The problem at this site is to cover exposed hydrophobic side chains, spread over helices and loops, while satisfying the arginines, amides and backbone groups that lie among them. The target is the ATPase component of a putative ABC-type cobalamin/Fe3+-siderophore transport system from Enterobacteriaceae, and the binder is a helical minibinder of 68 residues.

Target sequence: MLRSFSAGYSTQPVITDLNVPLLPRGKITILLGPNGCGKSTLLRSLAGLNNADGEALLDGEDLMSLSFAERAQKVVFLPQSLPQGVHLHVLESIIVVLRASGGRDNAQGRSQILAILEQLGITHLALQYLDQLSGGQRQLVGLAQSLIRRPELLLLDEPLSALDLNYQFHVMDLVRRDTQAQNRVTIVVAHDINIALRHGDHVLMLKDGRLVASGAPDLPSDQRSPRAGDGDYCGASG

Starting binder: MLEEVLKKAESIKEKAKENGIDPDVIEKLVKSDDFKAMVEAFKDMGLSVKVLIYFISQGQQLFPFSQN

Predicted complex (target, then binder):
Amino acid sequence: MLRSFSAGYSTQPVITDLNVPLLPRGKITILLGPNGCGKSTLLRSLAGLNNADGEALLDGEDLMSLSFAERAQKVVFLPQSLPQGVHLHVLESIIVVLRASGGRDNAQGRSQILAILEQLGITHLALQYLDQLSGGQRQLVGLAQSLIRRPELLLLDEPLSALDLNYQFHVMDLVRRDTQAQNRVTIVVAHDINIALRHGDHVLMLKDGRLVASGAPDLPSDQRSPRAGDGDYCGASG
Amino acid sequence: MLEEVLKKAESIKEKAKENGIDPDVIEKLVKSDDFKAMVEAFKDMGLSVKVLIYFISQGQQLFPFSQN
Repeated sequence: MLRSFSAGYSTQPVITDLNVPLLPRGKITILLGPNGCGKSTLLRSLAGLNNADGEALLDGEDLMSLSFAERAQKVVFLPQSLPQGVHLHVLESIIVVLRASGGRDNAQGRSQILAILEQLGITHLALQYLDQLSGGQRQLVGLAQSLIRRPELLLLDEPLSALDLNYQFHVMDLVRRDTQAQNRVTIVVAHDINIALRHGDHVLMLKDGRLVASGAPDLPSDQRSPRAGDGDYCGASG
Repeated sequence: MLEEVLKKAESIKEKAKENGIDPDVIEKLVKSDDFKAMVEAFKDMGLSVKVLIYFISQGQQLFPFSQN
């Protein structure tokens, strides 16, 4: 839940007085809106990566009152673009993230990592170096790192943009199943309405830093609700 | 390690800015006790400053569970 939430850079606010109702756990919320309307700024500010004011409540606890470490235990943000990697194996990078999140580099920890890599279809990358990956491979490795952290709030900024569409559907099914299993709040920024309709459980529409719509996507009704009134013409064909 | 990371603070801010992260937040982060704990954790894992910067610059804040 967001109350009077404002965010942006010190001299250039992007989001002003945003109010968002409580979002469901165990479900994916799709965040939509025009480019430049504040979607990425919202996600970064929830993760503590931009200055923000107001309240951002998670289970009644205000994220804005937490230390960097306390917030990072609850909130994980995966940016749209990932930098060129370093000379570190994919598997090693996920072990680093696991250990930093309180996990152990033991048989159970490695089994968890390998299961995520297999589910994402990237087990064959485990011994490749991060600086050798394609853009799409970097996005998948970044997602694996985010999932192993097991956050209560998962924030994904166009996480599938470098993947082909069929693979995007596969990965979104994985994110949905993981969200359900962990009973977390997951917010995904997408600019493709088909992703929202197919994989979203809840939709937020943002415009000019303001919430302009929210609710469940209406997939079954929309597909079965042709225009009413034959002869009622909406001006598309002259 | 901490001193080396602090010497590279401007480079870290520039890389973070490229990813949309507010440089002022990076300035606050590197001064925090939580960040000092993160640096010590990376040192204990035998990881280089370059690896630390890679995670910070993309917005992955990997703070150890120093409690417990």

All structures and outcomes here are computed rather than measured, and real binding may differ. Each design makes one or two swaps in the current lead, which at first is the starting binder.

## Design 1: D24H/S32F

Binder D24, in helix 2, hydrogen-bonds to target S10, and binder S32, in the following loop, rests on target F68. With D24H/S32F, predicted affinity for the target worsens. The histidine finds no steady partner. The phenylalanine still meets target F68, but binder D34 loses its contacts with target S67 and F68, perhaps through crowding. Either swap could be responsible.

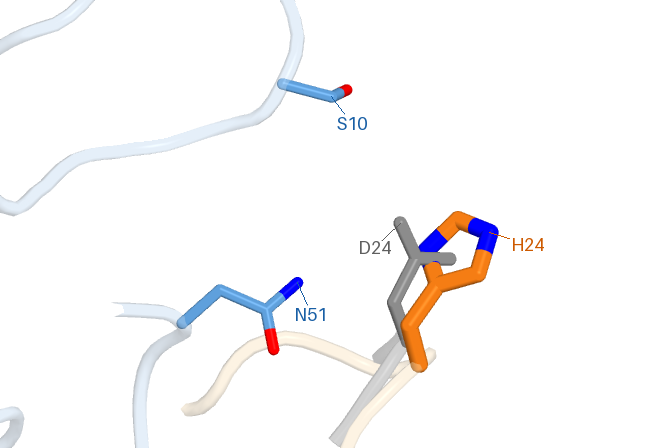
D24H beside target S10 and N51, with the old side chain gray, the new one orange and target residues blue. Throughout, dashed lines are the polar contacts of just the one model drawn; the text follows the consensus of the predictions, so the two can differ.

## Design 2: Q61F

Binder loop residue Q61 lies against target L49, and its backbone hydrogen-bonds to target R149. Carrying Q61F, the binder is predicted to form a stronger interaction, and it becomes the current lead. The backbone bond goes, but the ring reaches both L49 and F68 on the target. An aromatic face probably suits these greasy neighbours better than an amide that is costly to take out of water.

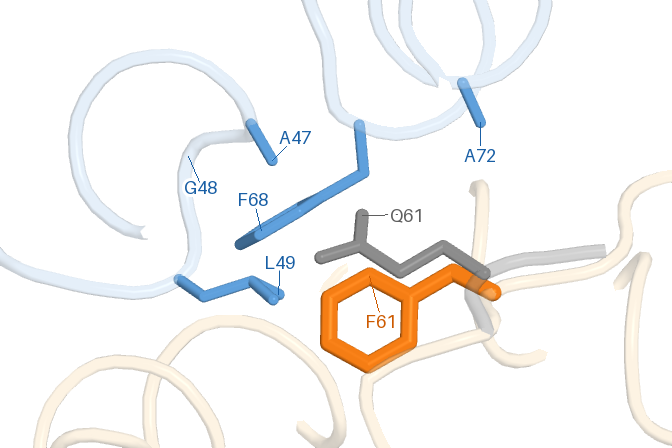
Q61F among target A47, G48, L49, F68 and A72.

## Design 3: D34P/F63L

Binder D34, in helix 3, hydrogen-bonds to target S67 and the backbone of target F68 and A69, while binder F63 covers target F68, A69 and A72. Next to the current lead, the D34P/F63L variant is predicted to bind far worse. Proline keeps none of the aspartate's bonds, and leucine falls short of target A72. Losing polar anchoring and packing on the same target helix may explain the size of the drop.

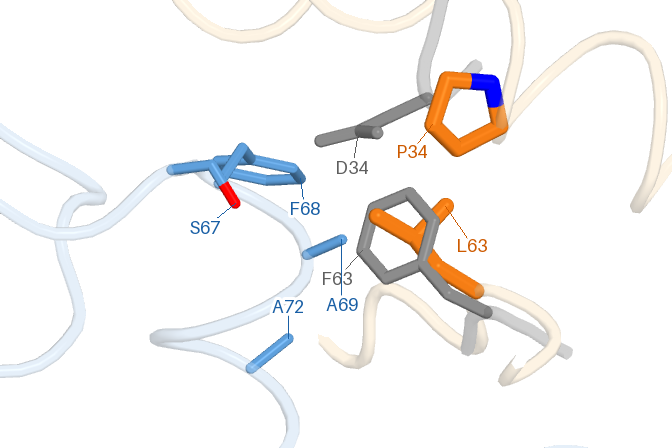
F63L and D34P with target S67, F68, A69 and A72.

## Design 4: D22F

Binder loop residue D22 pairs backbone to backbone with target L49 and also hydrogen-bonds to target N50 and N51. With D22F, computed affinity falls. The backbone pairing survives and the ring spreads over target G8, Y9, N50 and N51, but the other hydrogen bonds disappear. Added surface apparently fails to repay those bonds on this rather polar patch.

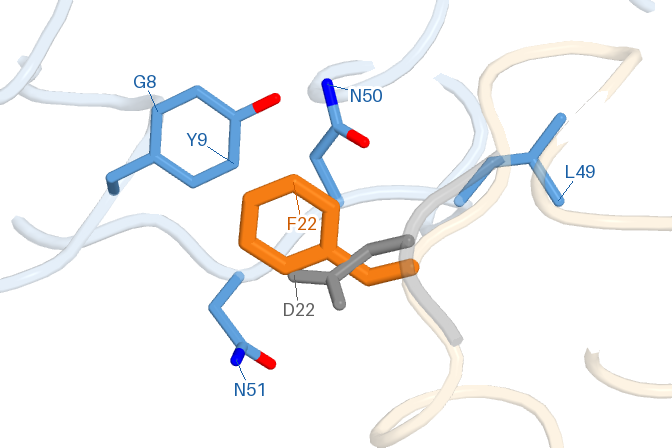
D22F against target G8, Y9, L49, N50 and N51.

## Design 5: A41E/Q67L

Neither binder A41, in helix 3, nor Q67, in the binder's tail, has a steady target contact. Carrying A41E/Q67L, the binder forms a stronger modelled interaction, and both swaps pass into the current lead. The glutamate makes a salt bridge with target R99, while the leucine has no regular partner. Charge pairing is the visible explanation, though the two swaps are not tested apart.

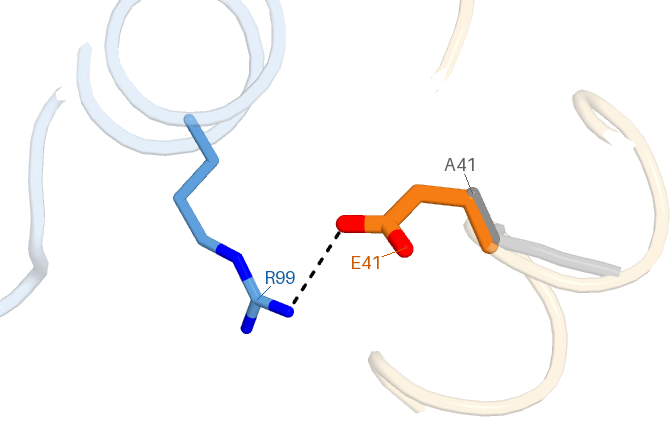
A41E and target R99.

## Design 6: G59F

Binder G59, in the loop after helix 4, only grazes target L49. Next to the current lead, the G59F variant is expected to bind far worse. The ring gains no real packing. Despite some new contacts elsewhere, binder E41, M45 and F61 lose target R99, V96 and F68, respectively. The turn may need glycine's small size or backbone freedom to seat the rest of the interface.

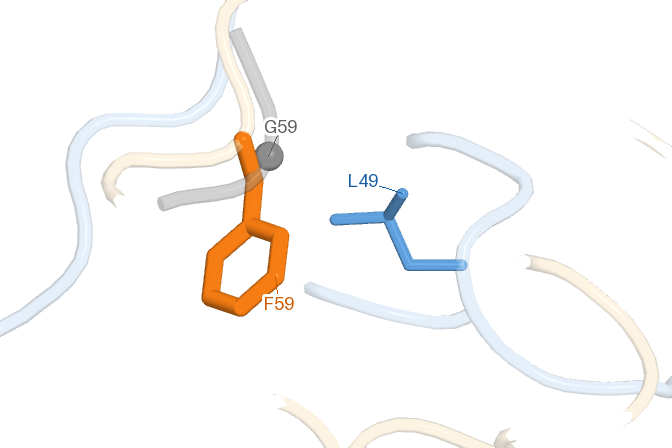
G59F near target L49.

## Design 7: L29Y/F65P

Binder L29, in helix 2, leans on target F68, and binder F65, in the tail, lies across target Q73, S101 and G102. With L29Y/F65P, predicted affinity worsens. The tyrosine has no stable contact, the proline merely brushes the target, and binder K28 also leaves target F68. A larger, more polar residue may fit poorly in helix 2, but this pair cannot establish that.

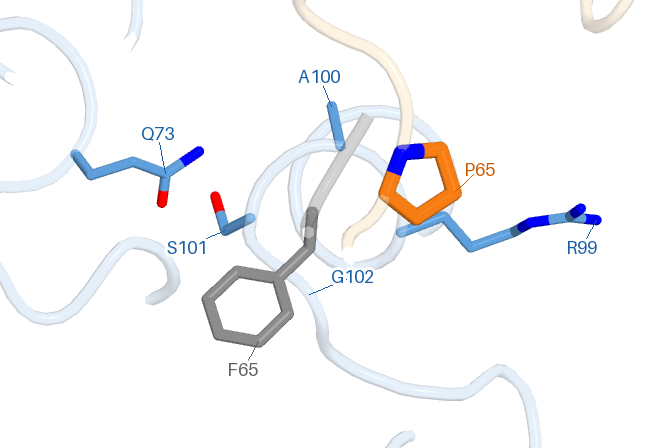
F65P with target Q73, R99, A100, S101 and G102.

## Design 8: L47S/F65N

Binder loop residue L47 covers target V96, and binder F65 touches target Q73, S101 and G102. Carrying L47S/F65N, the binder is predicted to interact far more weakly than the current lead. The asparagine keeps target Q73 and bonds to the backbone of target S101, whereas the serine scarcely reaches target V96. Binder Q60 also switches partners. Uncovering the valine is a plausible cost, although both swaps may contribute.

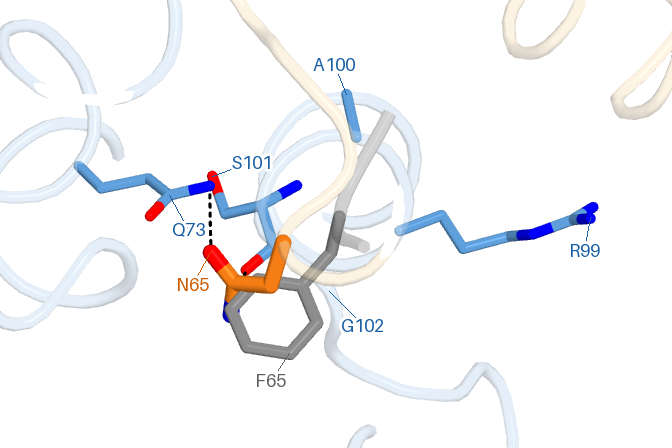
F65N beside target Q73, R99, A100, S101 and G102.

## Design 9: L29R/Y54R

Binder L29 contacts target F68, and binder Y54, in helix 4, nestles among target P83, G85, V86 and L130. Next to the current lead, the L29R/Y54R variant is predicted to bind far worse. The binder cannot be placed reliably, so there are no new contacts to interpret. Burying positive charge at two largely nonpolar patches is a likely cause.

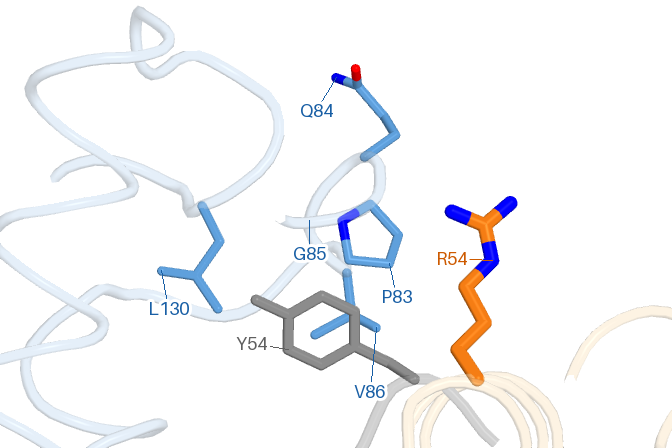
Y54R with target P83, Q84, G85, V86 and L130.

## Design 10: I21F/D22R

Binder I21 sits on target L49, and its loop neighbour D22 contacts target Y9, S10, L49 and N51. With I21F/D22R, computed affinity drops sharply. The phenylalanine adds target R44 and F77, and the arginine bonds to target G8 and S10 but not N51. Farther off, binder K28 loses target F68 and binder D34 loses its bond to target A69. The bulkier loop may gain local contacts at the expense of overall fit.

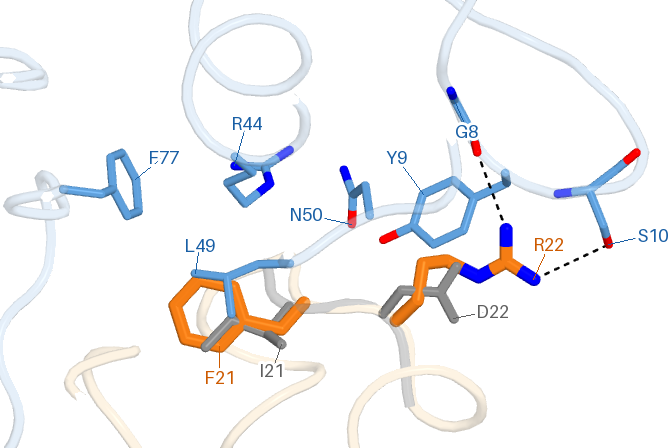
D22R and I21F among target G8, Y9, S10, R44, L49, N50 and F77.

## Design 11: Q58L/F65P

Binder Q58, in helix 4, touches target P83, and binder F65 spans target Q73, S101 and G102. Carrying Q58L/F65P, the binder forms a predicted interaction that roughly matches that of the current lead, which stays in place. The leucine adds target L82, while the proline keeps only target G102. Either the ring at binder position 65 matters little, or gains elsewhere offset its loss.

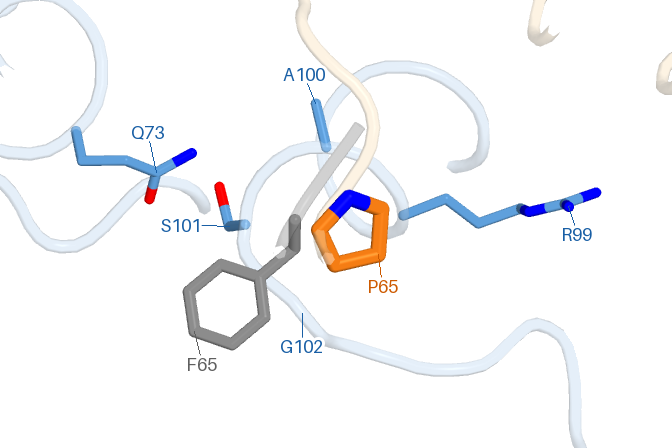
F65P near target Q73, R99, A100, S101 and G102.

## Design 12: S11L/F65A

Binder S11, in helix 1, has no steady target contact, while binder F65 again meets target Q73, S101 and G102. Next to the current lead, the S11L/F65A variant is predicted to bind better, and it takes over. The new leucine stays off the target and the alanine only skims it, but binder L67 now settles on target A69. A smaller residue may let the tail reposition, or leucine may stabilize helix 1.

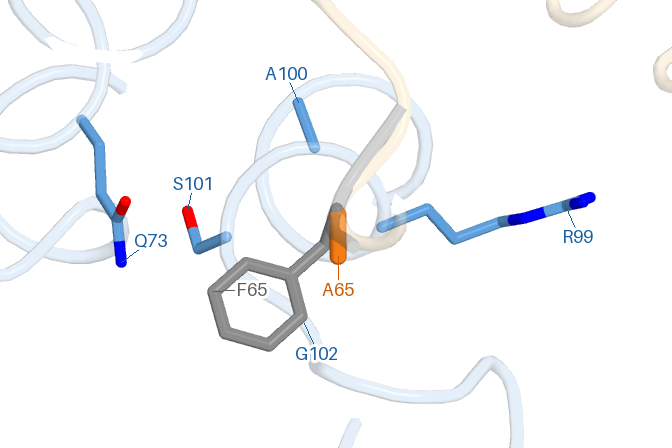
F65A with target Q73, R99, A100, S101 and G102.

## Design 13: I21W/V51M

Binder I21 rests on target L49, and binder V51, in helix 4, lies just within reach of target V86 and L88. With I21W/V51M, predicted affinity is much worse. The tryptophan adds target R44 and the methionine engages target L88, but binder K28 loses target N51 and F68, and binder E41 loses its salt bridge. The extra bulk seems to shift the binder away from existing contacts.

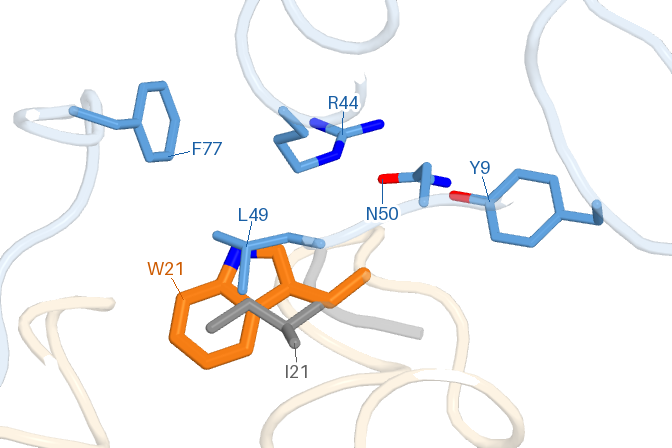
I21W among target Y9, R44, L49, N50 and F77.

## Design 14: D22V/E41Q

Binder D22 hydrogen-bonds to target L49, N50 and N51, and binder E41 pairs with target R99. Carrying D22V/E41Q, the binder about matches the current lead in modelled strength, and neither swap is kept. The valine preserves the backbone pairing with target L49 and touches target N50, while the glutamine trades the salt bridge for contact with target A100. Neither charge appears indispensable, though opposing effects could cancel.

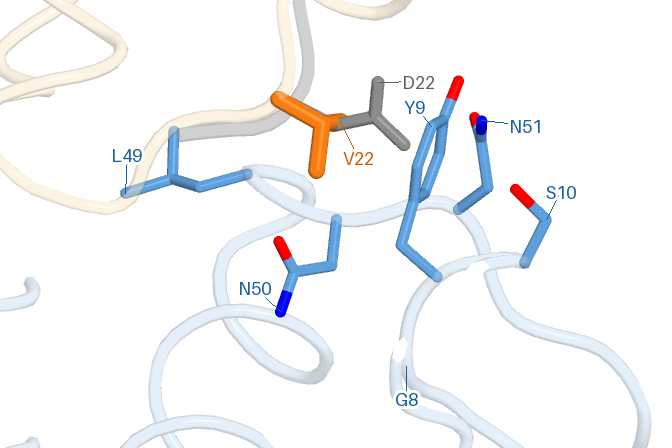
D22V beside target G8, Y9, S10, L49, N50 and N51.

## Design 15: K28E/L29V

Binder K28 and L29 both press on target F68 from helix 2, and the lysine also hydrogen-bonds to target N51. Next to the current lead, the K28E/L29V variant is expected to bind worse. The valine still reaches the ring, but the glutamate holds neither partner. Lysine probably suits this spot because it offers both a long hydrocarbon stem and a hydrogen-bond donor, though shortening the leucine may also cost something.

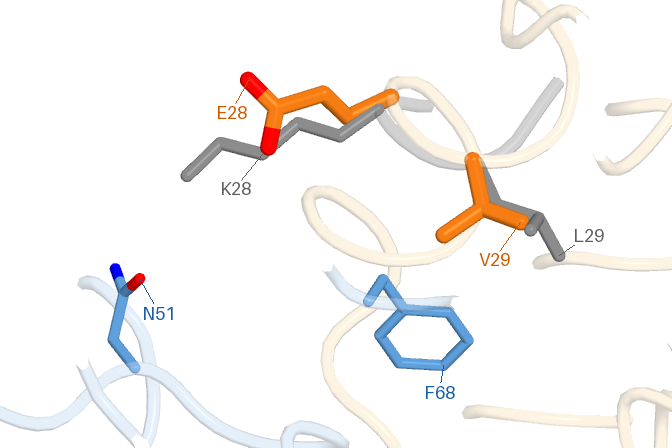
K28E and L29V with target N51 and F68.

## Design 16: A65L/L67Y

In the binder's tail, A65 lightly brushes target R99 through G102, and binder L67 sits on target A69. With A65L/L67Y, computed affinity declines. The new leucine lies against target S101 and G102, but the tyrosine makes no lasting contact. This fits the idea that covering target A69 is worth more than bulk at binder position 65, without proving it.

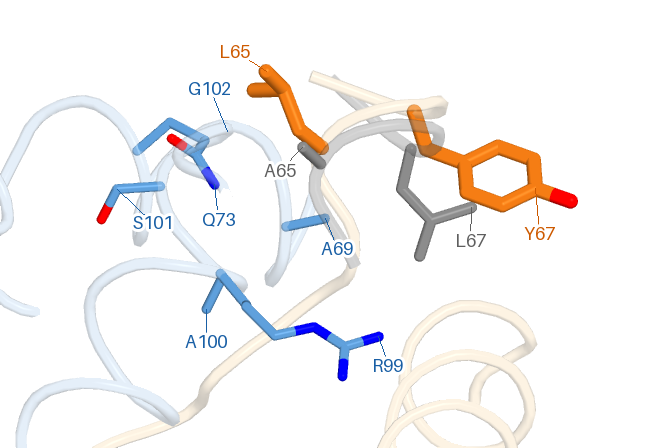
A65L and L67Y with target A69, Q73, R99, A100, S101 and G102.

## Design 17: V25W/L62Y

Binder V25, in helix 2, fits among target L49, N50 and F68, while binder loop residue L62 covers target V97 and A100. Carrying V25W/L62Y, the binder forms a far weaker predicted interaction than the current lead. The tryptophan bonds to the backbone of target G48 and the tyrosine adds target R149, but binder F55 loses target S93, V96 and V97. The larger rings may prop helix 4 away from the surface.

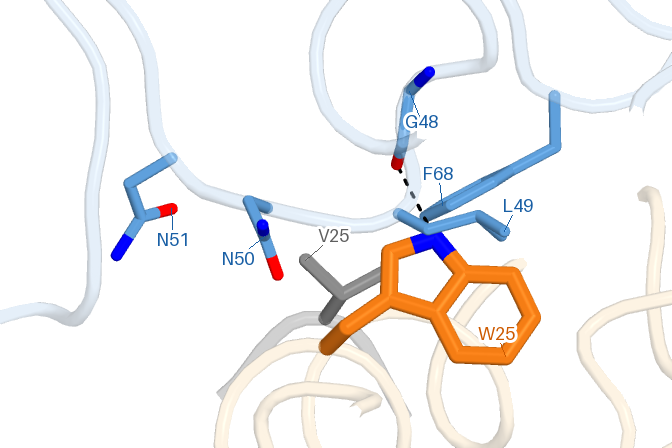
V25W among target G48, L49, N50, N51 and F68.

## The best design and what the target wants

The highest-ranked variant is design 12, which carries S11L/A41E/Q61F/F65A/Q67L. It is predicted to bind far better than the starting binder, and its interface is modelled with confidence.

Final binder: MLEEVLKKAELIKEKAKENGIDPDVIEKLVKSDDFKAMVEEFKDMGLSVKVLIYFISQGQFLFPASLN

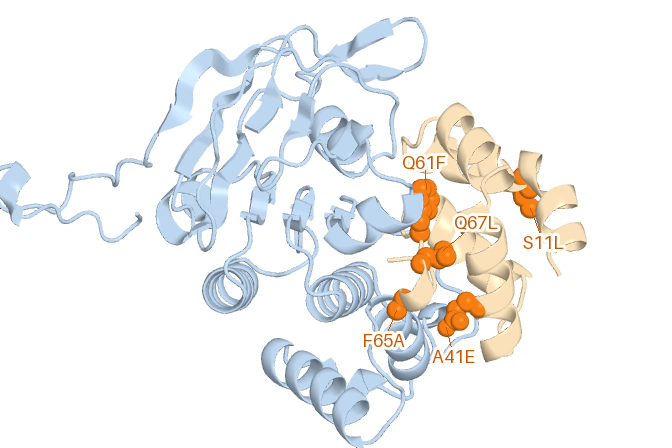
The whole final complex, with the target pale blue, the binder pale orange and the side chains that differ from the start as orange spheres.

The predictions favor close hydrophobic cover of target L49 and F68. Phenylalanine at binder position 61 has the clearest support, surrounded by the aliphatic I21, V25 and L29, the stem of K28 and the ring of F63. Binder F42, M45, L47, F55 and L62 cover a second patch around target V96 and V97, while binder Y54 lies on the target loop containing P83.

Around this packing, the favored design pairs the backbone of binder residue 22 with target L49, and hydrogen-bonds binder K28, D34 and Q60 to target N51, A69 and Q145, respectively. Binder E41 complements target R99, although that salt bridge appears replaceable. In the binder's tail, the predictions lean toward alanine at 65 and leucine at 67, on evidence from paired swaps.

They favor keeping glycine at binder position 59 and avoiding phenylalanine at 22. With less certainty about which swap is to blame, they also disfavor aromatic bulk at 21, 25 and 62, and polar or charged replacements at 29, 47 and 54. A larger side chain here often picks up contacts of its own while the binder loses others, so each swap is best judged across the whole predicted interface.